The target is a universal stress protein from Microbacteriaceae, possibly a single domain of it.

Target sequence: MSETNEQTGRKPFIVAGADGTDASIHALKWAVGQARMTGAKLIVIAAWEVPWTIMVSPTSRDEDYAQHAKALLDRSVEEGLADAGDLEVEVRMVEWRPTLALVEAAEGAQMLVLGSHRYGAVEGAHLGSVASYCAHHAPCPVLIHRHS

The site centres on a target strand, V142 to R146, and the loop leading into it, A138 to P141. Around them lie a helix bearing W30, Q34, M37 and T38, another spanning C134 to H137, and residues Q110, M111 and L127.

The starting design is a 78-residue minibinder: MKKKIKISSSSSNLLELVELGEDGHIIFVFDEDGSILYFTYKFKNVELYFSPPLLERIRKEFKSYEELIKYYINILQQ

In silico complex, binder last:
């Protein structure tokens, strides 16, 4: 078991989700620190999906929605990775349902890092729909970073 | 690392609390028949969740949840 376990020689990786929220930015910053500490590669999934109502409406162009969505996600990635330095990071901008994109990317990952929306003390620890889906379906542990 | 087990529950679920130093703890949640519904590791502002299918796979591969928990505690940033 001991000498034949060369699996520790493979570079581990961490998956993090970016959705343009402050919570996701702070989670990404945490993921950078975690990846550096464990010697892991960081894979950032910035997933967006065109809402059905936009797809059937002639007043909006998919190209305009995609550009806006990408701009919001780019902000999250840029700010969250500000201190990444020489960390190995791969950013995946994908047009897909965030839940499915994250779970697929999480196969073989050391962990999946997500931010959670802040709530007042009255609401307690609430999980958003994406985080809840991943916590129930991901093939690796899901780490929820809660900011303030 | 200090381990402490404490049981508190409602009539529907049994909870086990394991303290890990000053700011960390693990909560196991069981249903009425003793099956693990889930557990979380909490340390400051982070929570770690294991999905039901992941738990089933890990249970077959690990000798104990203690070994699994120690691994993740050791790799999480302090």
């Amino acid at each position: 078991m001991s000498e034949t376990n060369e699996q520790t020689g493979r570079k581990p990786f961490i998956v993090a989700g970016a959705d343009g929220t402050d919570a996701s930015i702070h989670a990404l910053k945490w993921a950078v620190g975690q990846a550096r500490m464990t010697g892991a590669k960081l894979i950032v999934i910035a997933a967006w999906e065109v809402p059905w109502t936009i797809m059937v409406s002639p007043t909006s162009r998919d190209e305009d929605y995609a550009q806006h969505a990408k701009a919001l996600l780019d902000r999250s990635v840029e700010e969250g990775l500000a201190d990444a330095g020489d960390l190995e990071v791969e950013v995946r901008m994908v047009e897909w349902r965030p839940t499915l994109a994250l779970v697929e990317a999480a196969e073989g990952a050391q962990m999946l890092v997500l931010g959670s929306h802040r709530y007042g003390a009255v609401e307690g620890a609430h999980l958003g729909s994406v985080a809840s889906y991943c916590a129930h379906h991901a093939p690796c542990p899901v780490l929820i970073h809660r900011h303030s | 690392m200090k381990k402490k087990i404490k049981i508190s529950s409602s009539s529907s679920n049994l909870l086990e609390l394991v303290e890990l130093g000053e700011d960390g703890h693990i909560i196991f949640v069981f249903d009425e028949d003793g099956s693990i519904l889930y557990f979380t590791y909490k340390f400051k502002n982070v929570e770690l969740y294991f999905s039901p299918p992941l738990l089933e796979r890990i249970r077959k591969e690990f000798k104990s949840y203690e070994e699994l928990i120690k691994y993740y505690i050791n790799i999480l940033q302090q």

The binder's strand V46 to F50 pairs with the target strand through backbone hydrogen bonds, and both binder helices add contacts. All structures and binding changes here are computed predictions, not experimental observations. Each candidate is made from the best design so far and compared with it, and only improvements are carried forward.

Binder L54, in the first helix, rests against target C140 and P141. Is L54→P predicted to impair binding?

Result: Yes, severely, and no reliable bound arrangement emerges. Proline has no backbone NH and a short reach, so it may distort the helix while giving up leucine's packing.

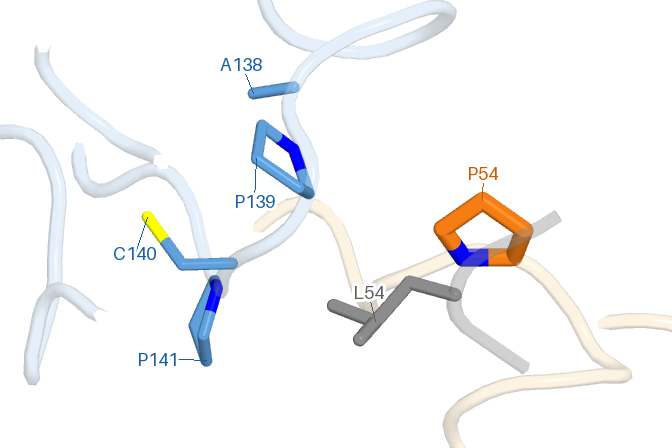
L54→P beside target A138, P139, C140 and P141, with the old side chain gray, the new one orange and target residues blue. These views use one predicted model apiece and draw its polar contacts as dashes; the text follows the consensus of the predictions, so the two can differ.

Binder L76, in the second helix, touches target W30, M111 and L143. Does L76→A reduce the modelled affinity?

Result: Yes, it reduces it. Alanine only grazes W30 and L143, and binder V46 loses target W30 and H145. A methyl group is probably too small for this hydrophobic patch.

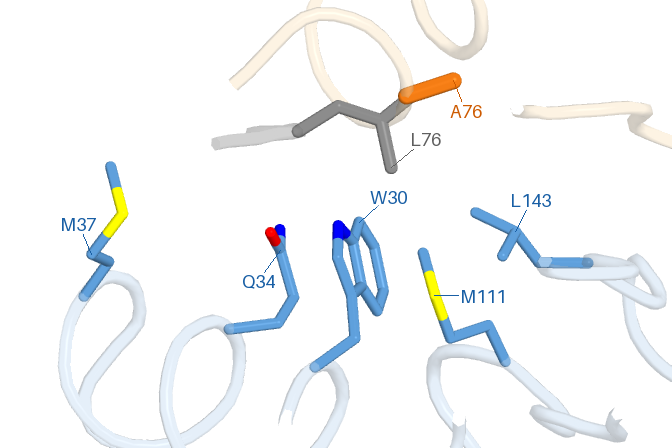
L76→A with target W30, Q34, M37, M111 and L143.

Binder L54 meets target C140 and P141, while binder I75 touches target Q110 and hydrogen-bonds through its backbone to Q34. Does L54→Y + I75→L help or hurt?

Result: It helps predicted binding, and both swaps are kept. The old contacts at these positions persist, with Y54 adding target P139 and L75 adding target T38. Binder Y72 gains a hydrogen bond to the target Q110 backbone, and binder P53 replaces S51 against target H137. Broader coverage may explain the gain, though neither swap can be credited alone.

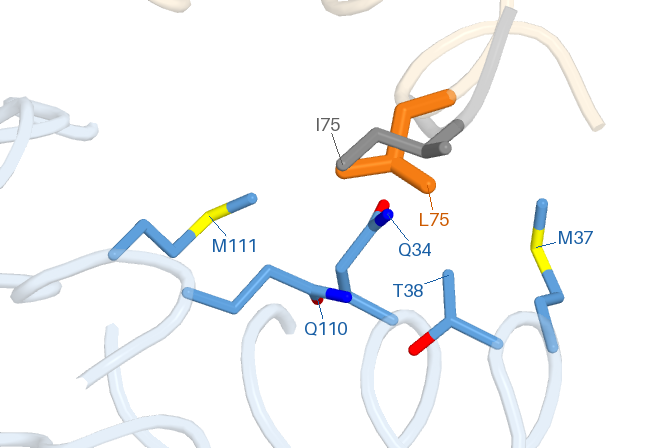
I75→L with target Q34, M37, T38, Q110 and M111.

Binder L68, in the second helix, has no lasting contact with the target. Would the binder be expected to bind better or worse after L68→A?

Result: Much worse, apparently, with no dependable complex predicted. Interface contacts do not explain this. The leucine may support the binder's own core.

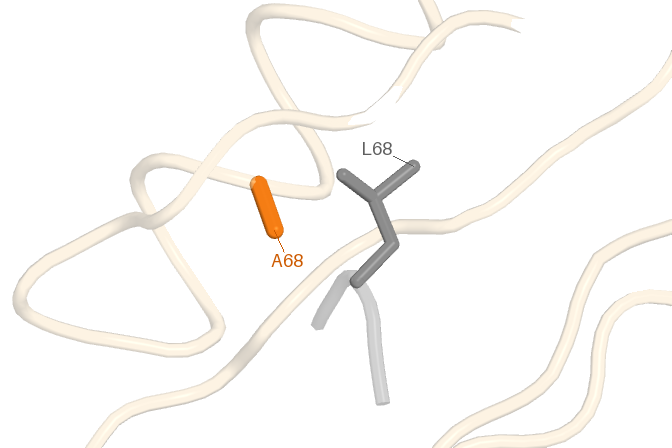
L68→A laid onto the earlier design's pose, with no target residue close enough to draw.

On the binder's pairing strand, L48 touches target P141 and L143. Its neighbour Y49 touches target L127, A135 and I144 and shares a backbone hydrogen bond with V142. Would L48→N + Y49→R be a gain or a loss?

Result: A large predicted loss, and the binder's placement becomes uncertain. Polar and charged groups are costly to bury against nonpolar residues, which could count against either swap.

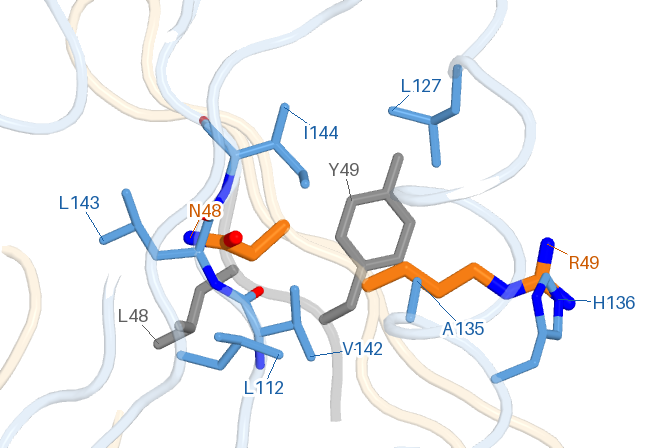
L48→N + Y49→R laid onto the earlier pose, near target L127, A135, V142, L143 and I144.

Binder Y72 leans on target P141 and hydrogen-bonds to the Q110 backbone. Does Y72→I make the modelled binder less effective?

Result: Yes, far less effective, with no convincing docked structure. Isoleucine is short, branches close to the backbone and has no hydroxyl, so it probably cannot span the same residues.

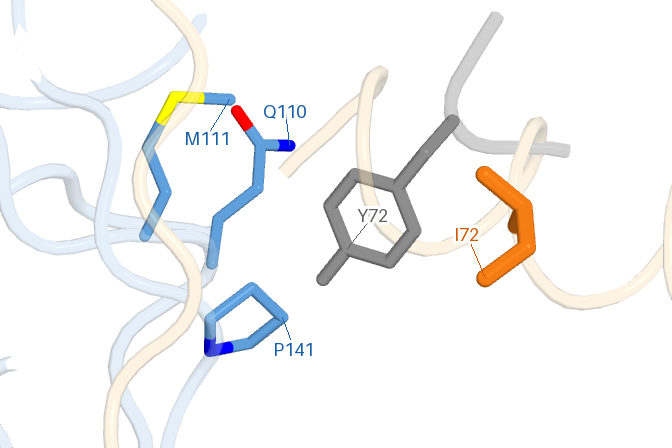
Y72→I laid onto the earlier pose, near target Q110, M111 and P141.

Binder loop residue N45 hydrogen-bonds to target H145 and R146, and binder Y49 covers target L127, A135 and I144. Does N45→V + Y49→I impair predicted binding?

Result: Yes, greatly, and no trustworthy complex emerges. Valine cannot make asparagine's side-chain hydrogen bonds, and isoleucine offers less surface than tyrosine. Either or both could be responsible.

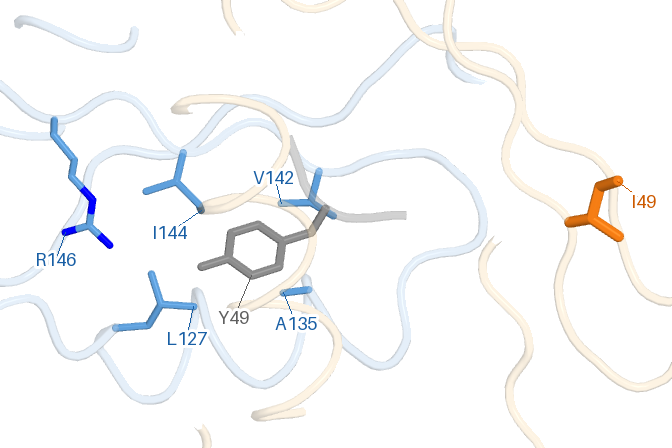
Y49→I laid onto the earlier pose, near target L127, A135, V142, I144 and R146.

Binder Y72 links target P141 with the Q110 backbone. Does Y72→M reduce the computed affinity?

Result: Yes, it lowers it. Methionine finds no persistent target contact, and binder L75 trades target T38 and Q110 for P141. A flexible chain seems better tolerated than isoleucine, yet unable to anchor the helix as tyrosine does.

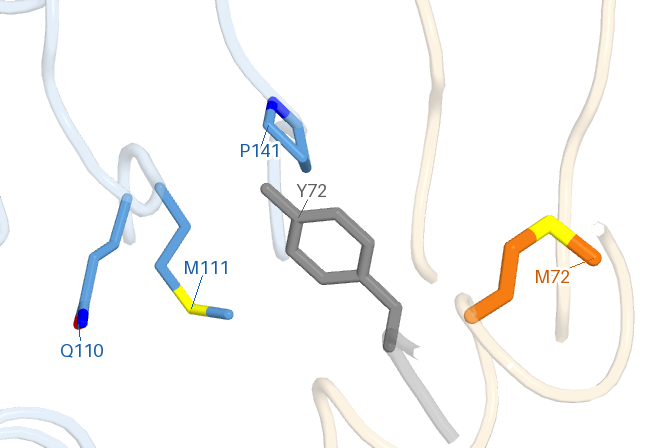
Y72→M with target Q110, M111 and P141.

Binder V18, in the second strand, makes no regular target contact, while V46 touches target W30, L143 and H145. Does V18→I + V46→L help or hurt?

Result: It helps in the prediction, and both swaps carry forward. L46 keeps the same partners and I18 still has none. Binder N45 now also rests on target R146, while binder L76 loses target M111. Leucine may fit more snugly, or I18 may improve the binder's internal packing; the contacts do not settle which.

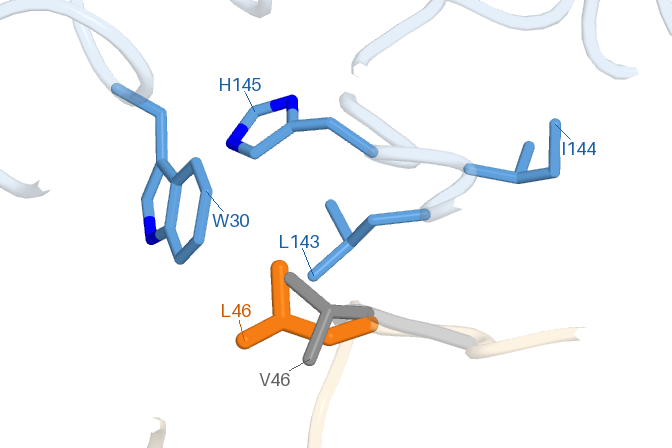
V46→L with target W30, L143, I144 and H145.

Binder K42, in the fourth strand, has no stable target partner, whereas Y72 engages target P141 and the Q110 backbone. Would predicted binding be better or worse after K42→R + Y72→F?

Result: Worse. F72 still touches P141 but cannot hydrogen-bond to Q110, and binder L46 loses target L143. The missing hydroxyl is a plausible cause, though R42 may contribute.

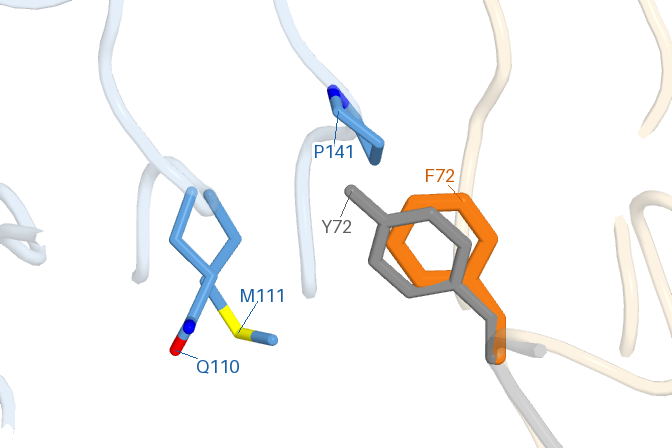
Y72→F with target Q110, M111 and P141.

Binder L46 lies against target W30, L143 and H145, and binder L48 against target P141 and L143. Would L46→I + L48→F be a gain or a loss?

Result: A large loss in modelled binding. I46 gives up H145, and although F48 adds target M111, binder Y72 loses its hydrogen bond to target Q110. The bulky ring may crowd its neighbours, or isoleucine may be the wrong shape.

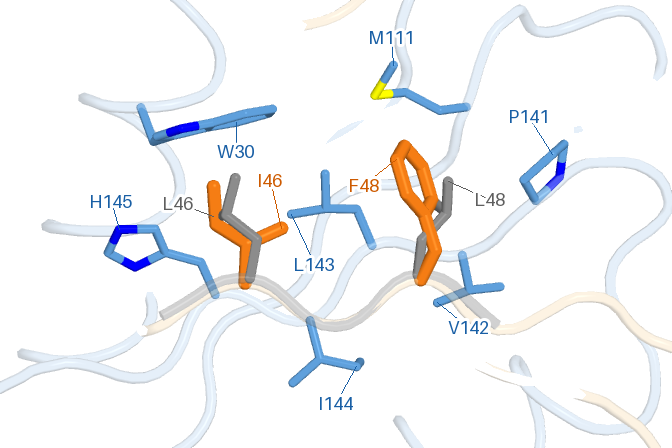
L46→I + L48→F with target W30, M111, P141, L143 and H145.

Binder Y54 covers target P139, C140 and P141, and binder L76 touches target W30 and L143. Is Y54→F + L76→F expected to make the binder less effective?

Result: Yes, much less effective. F54 retains its partners and F76 adds target Q34 and M111, but binder L46 loses target L143 and binder Y72 no longer bonds to target Q110. A ring at 76 might push the helix out of place, although the swaps' effects cannot be separated.

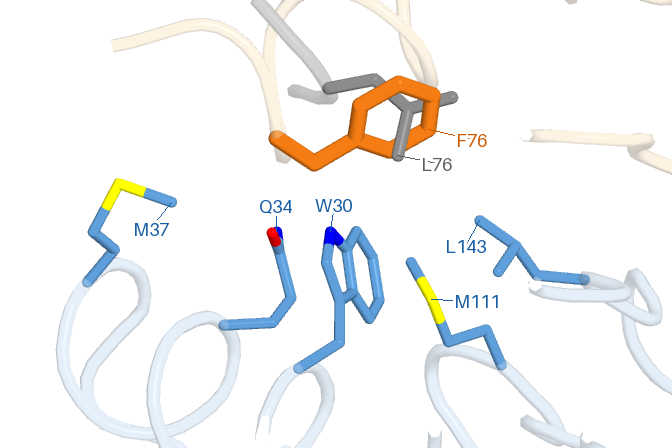
L76→F with target W30, Q34, M37, M111 and L143.

Binder K44 sits in the loop before the pairing strand, without sustained target contact. Does K44→G impair computed binding?

Result: Yes, badly, leaving no well-defined bound position. No lost side-chain contact accounts for this. Glycine's flexibility may loosen the loop that presents the strand.

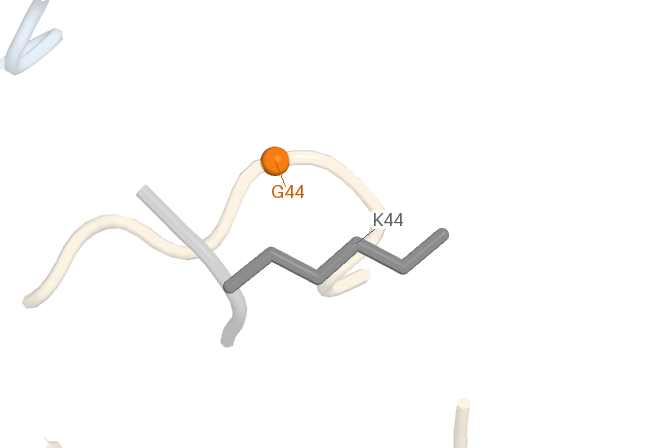
K44→G laid onto the earlier pose, with no target residue near enough to show.

Binder Y49 contacts target L127, A135 and I144 and pairs with the V142 backbone. Does Y49→I on its own reduce the predicted affinity?

Result: Yes, it reduces it. Isoleucine keeps those contacts, but binder L46, E47 and P52 lose their packing against target L143, R146 and H136, respectively. The broad ring may help seat the whole strand.

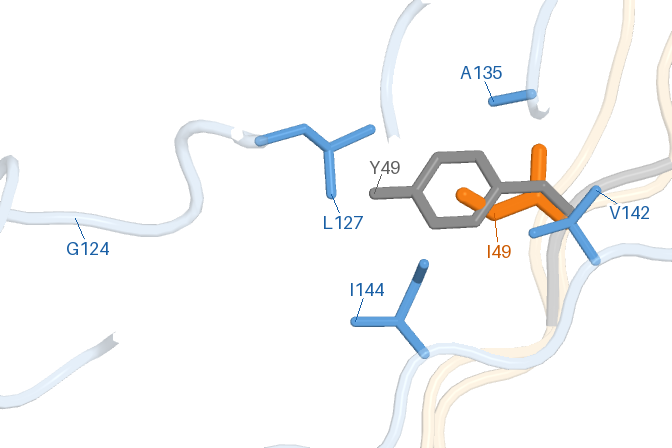
Y49→I with target G124, L127, A135, V142 and I144.

Binder N45 hydrogen-bonds to target H145 and R146, and binder Y54 lies over target P139 to P141. Does N45→W + Y54→F help or hurt?

Result: It hurts modelled binding. W45 keeps backbone pairing and packing with R146 but loses asparagine's side-chain hydrogen bonds, while F54 keeps its partners. As in the earlier candidate with F54, the bond from binder Y72 to target Q110 disappears. The lost polar contacts probably matter, but neither swap is tested alone.

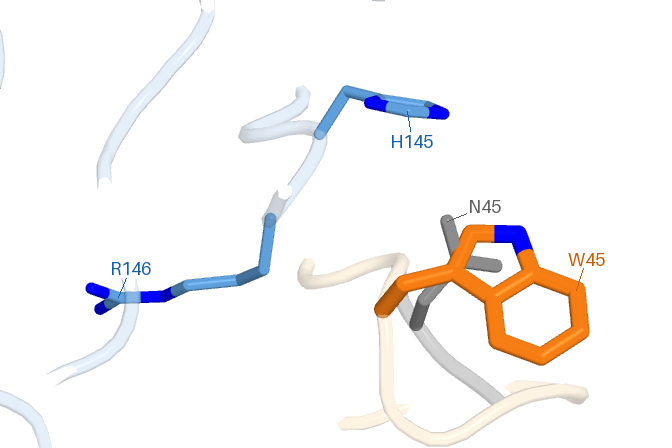
N45→W with target H145 and R146.

Binder S51, in the loop after the pairing strand, touches target H136 and hydrogen-bonds to the A138 backbone. Would the binder be expected to bind better or worse after S51→T?

Result: Better, and this becomes the best design so far. Threonine preserves the hydrogen bond and rests on target A135 instead of H136, while binder E47 loses its packing against target R146. The added methyl likely supplies nonpolar contact without sacrificing the hydroxyl.

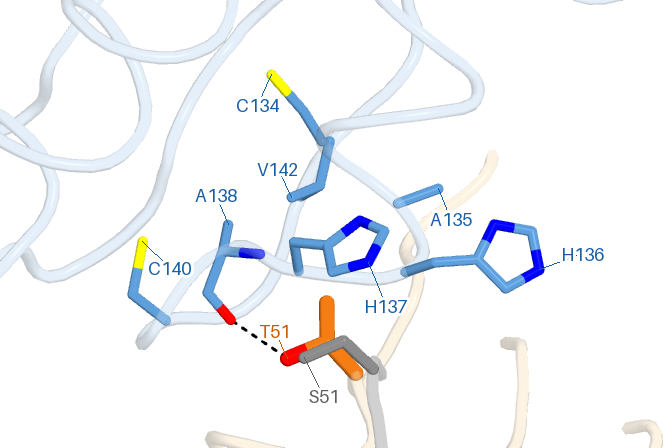
S51→T with target A135, H136, H137 and A138.

With T51 in place, binder Y49 touches target A135 and I144 and still pairs with V142. Would Y49→I now be a gain or a loss?

Result: A large predicted loss, with no reliable placement on the target. The ring again seems important, and the steeper penalty suggests that a swap's cost depends on its neighbours.

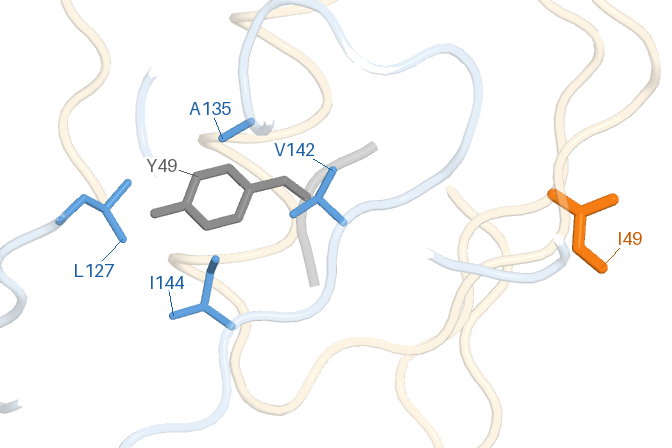
Y49→I laid onto the earlier pose, near target L127, A135, V142 and I144.

Binder L75 touches target T38 and Q110, and its backbone hydrogen-bonds to Q34. Does L75→S leave the modelled binder less effective?

Result: No, it is about equally effective, so L75 stays. Serine keeps only the backbone bond. Binder L76 loses target L143, but binder Q77 gains packing on target W30 and a hydrogen bond to its backbone, which may compensate.

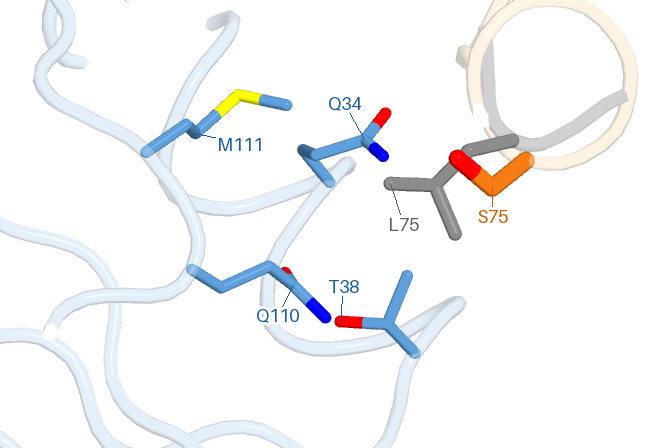
L75→S with target Q34, T38, Q110 and M111.

Neither binder F43, in the fourth strand, nor the adjoining K44 consistently touches the target. Does F43→E + K44→G impair predicted binding?

Result: Yes, severely, and no credible complex emerges. Target contacts offer no explanation. Glutamate could disturb the binder's core, but K44→G was already very damaging alone, so the effect of E43 is unknown.

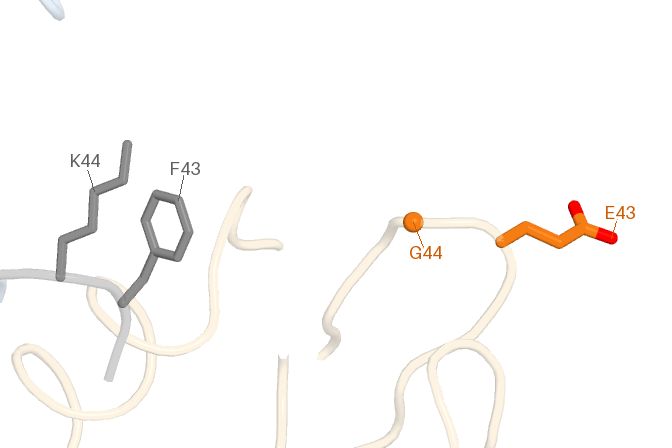
F43→E + K44→G laid onto the earlier pose, with no target residue close enough to draw.

The best design overall carries V18→I + V46→L + S51→T + L54→Y + I75→L and is predicted to bind far better than the start, with a confidently modelled interface.

Final sequence: MKKKIKISSSSSNLLELIELGEDGHIIFVFDEDGSILYFTYKFKNLELYFTPPYLERIRKEFKSYEELIKYYINLLQQ

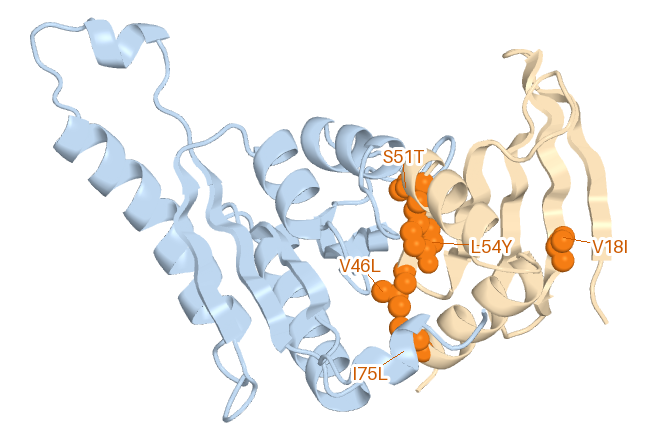
The whole final complex, with the target pale blue, the binder pale orange and side chains that differ from the start as orange spheres.

Against this target, the predictions favor a binder strand whose backbone pairs with target V142, I144 and R146. Along it, they favor leucines at binder 46 and 48 over the patch formed by target W30, P141 and L143, and tyrosine at 49 over target A135 and I144. Polar groups secure the ends: binder N45 bonds to target H145 and R146, binder E47 forms a salt bridge with R146, and binder T51 combines a hydroxyl for the target A138 backbone with packing on A135.

From the binder's helices, the favored design offers tyrosine at 54 to target P139 through P141, tyrosine at 72 to target P141 and the Q110 backbone, and a medium-sized hydrophobic residue, leucine, at 76 to target W30 and L143. Position 75 seems more forgiving, perhaps because its bond to target Q34 uses the backbone.

The predictions argue against proline at binder 54, alanine at 76 and replacing the tyrosines at 49 or 72. Polar swaps at 48 and 49 and phenylalanine at 48, 54 or 76 also fare poorly, though only combinations test them. Alanine at 68 and glycine at 44 are best avoided too, since residues off the interface probably hold the binding surface in shape.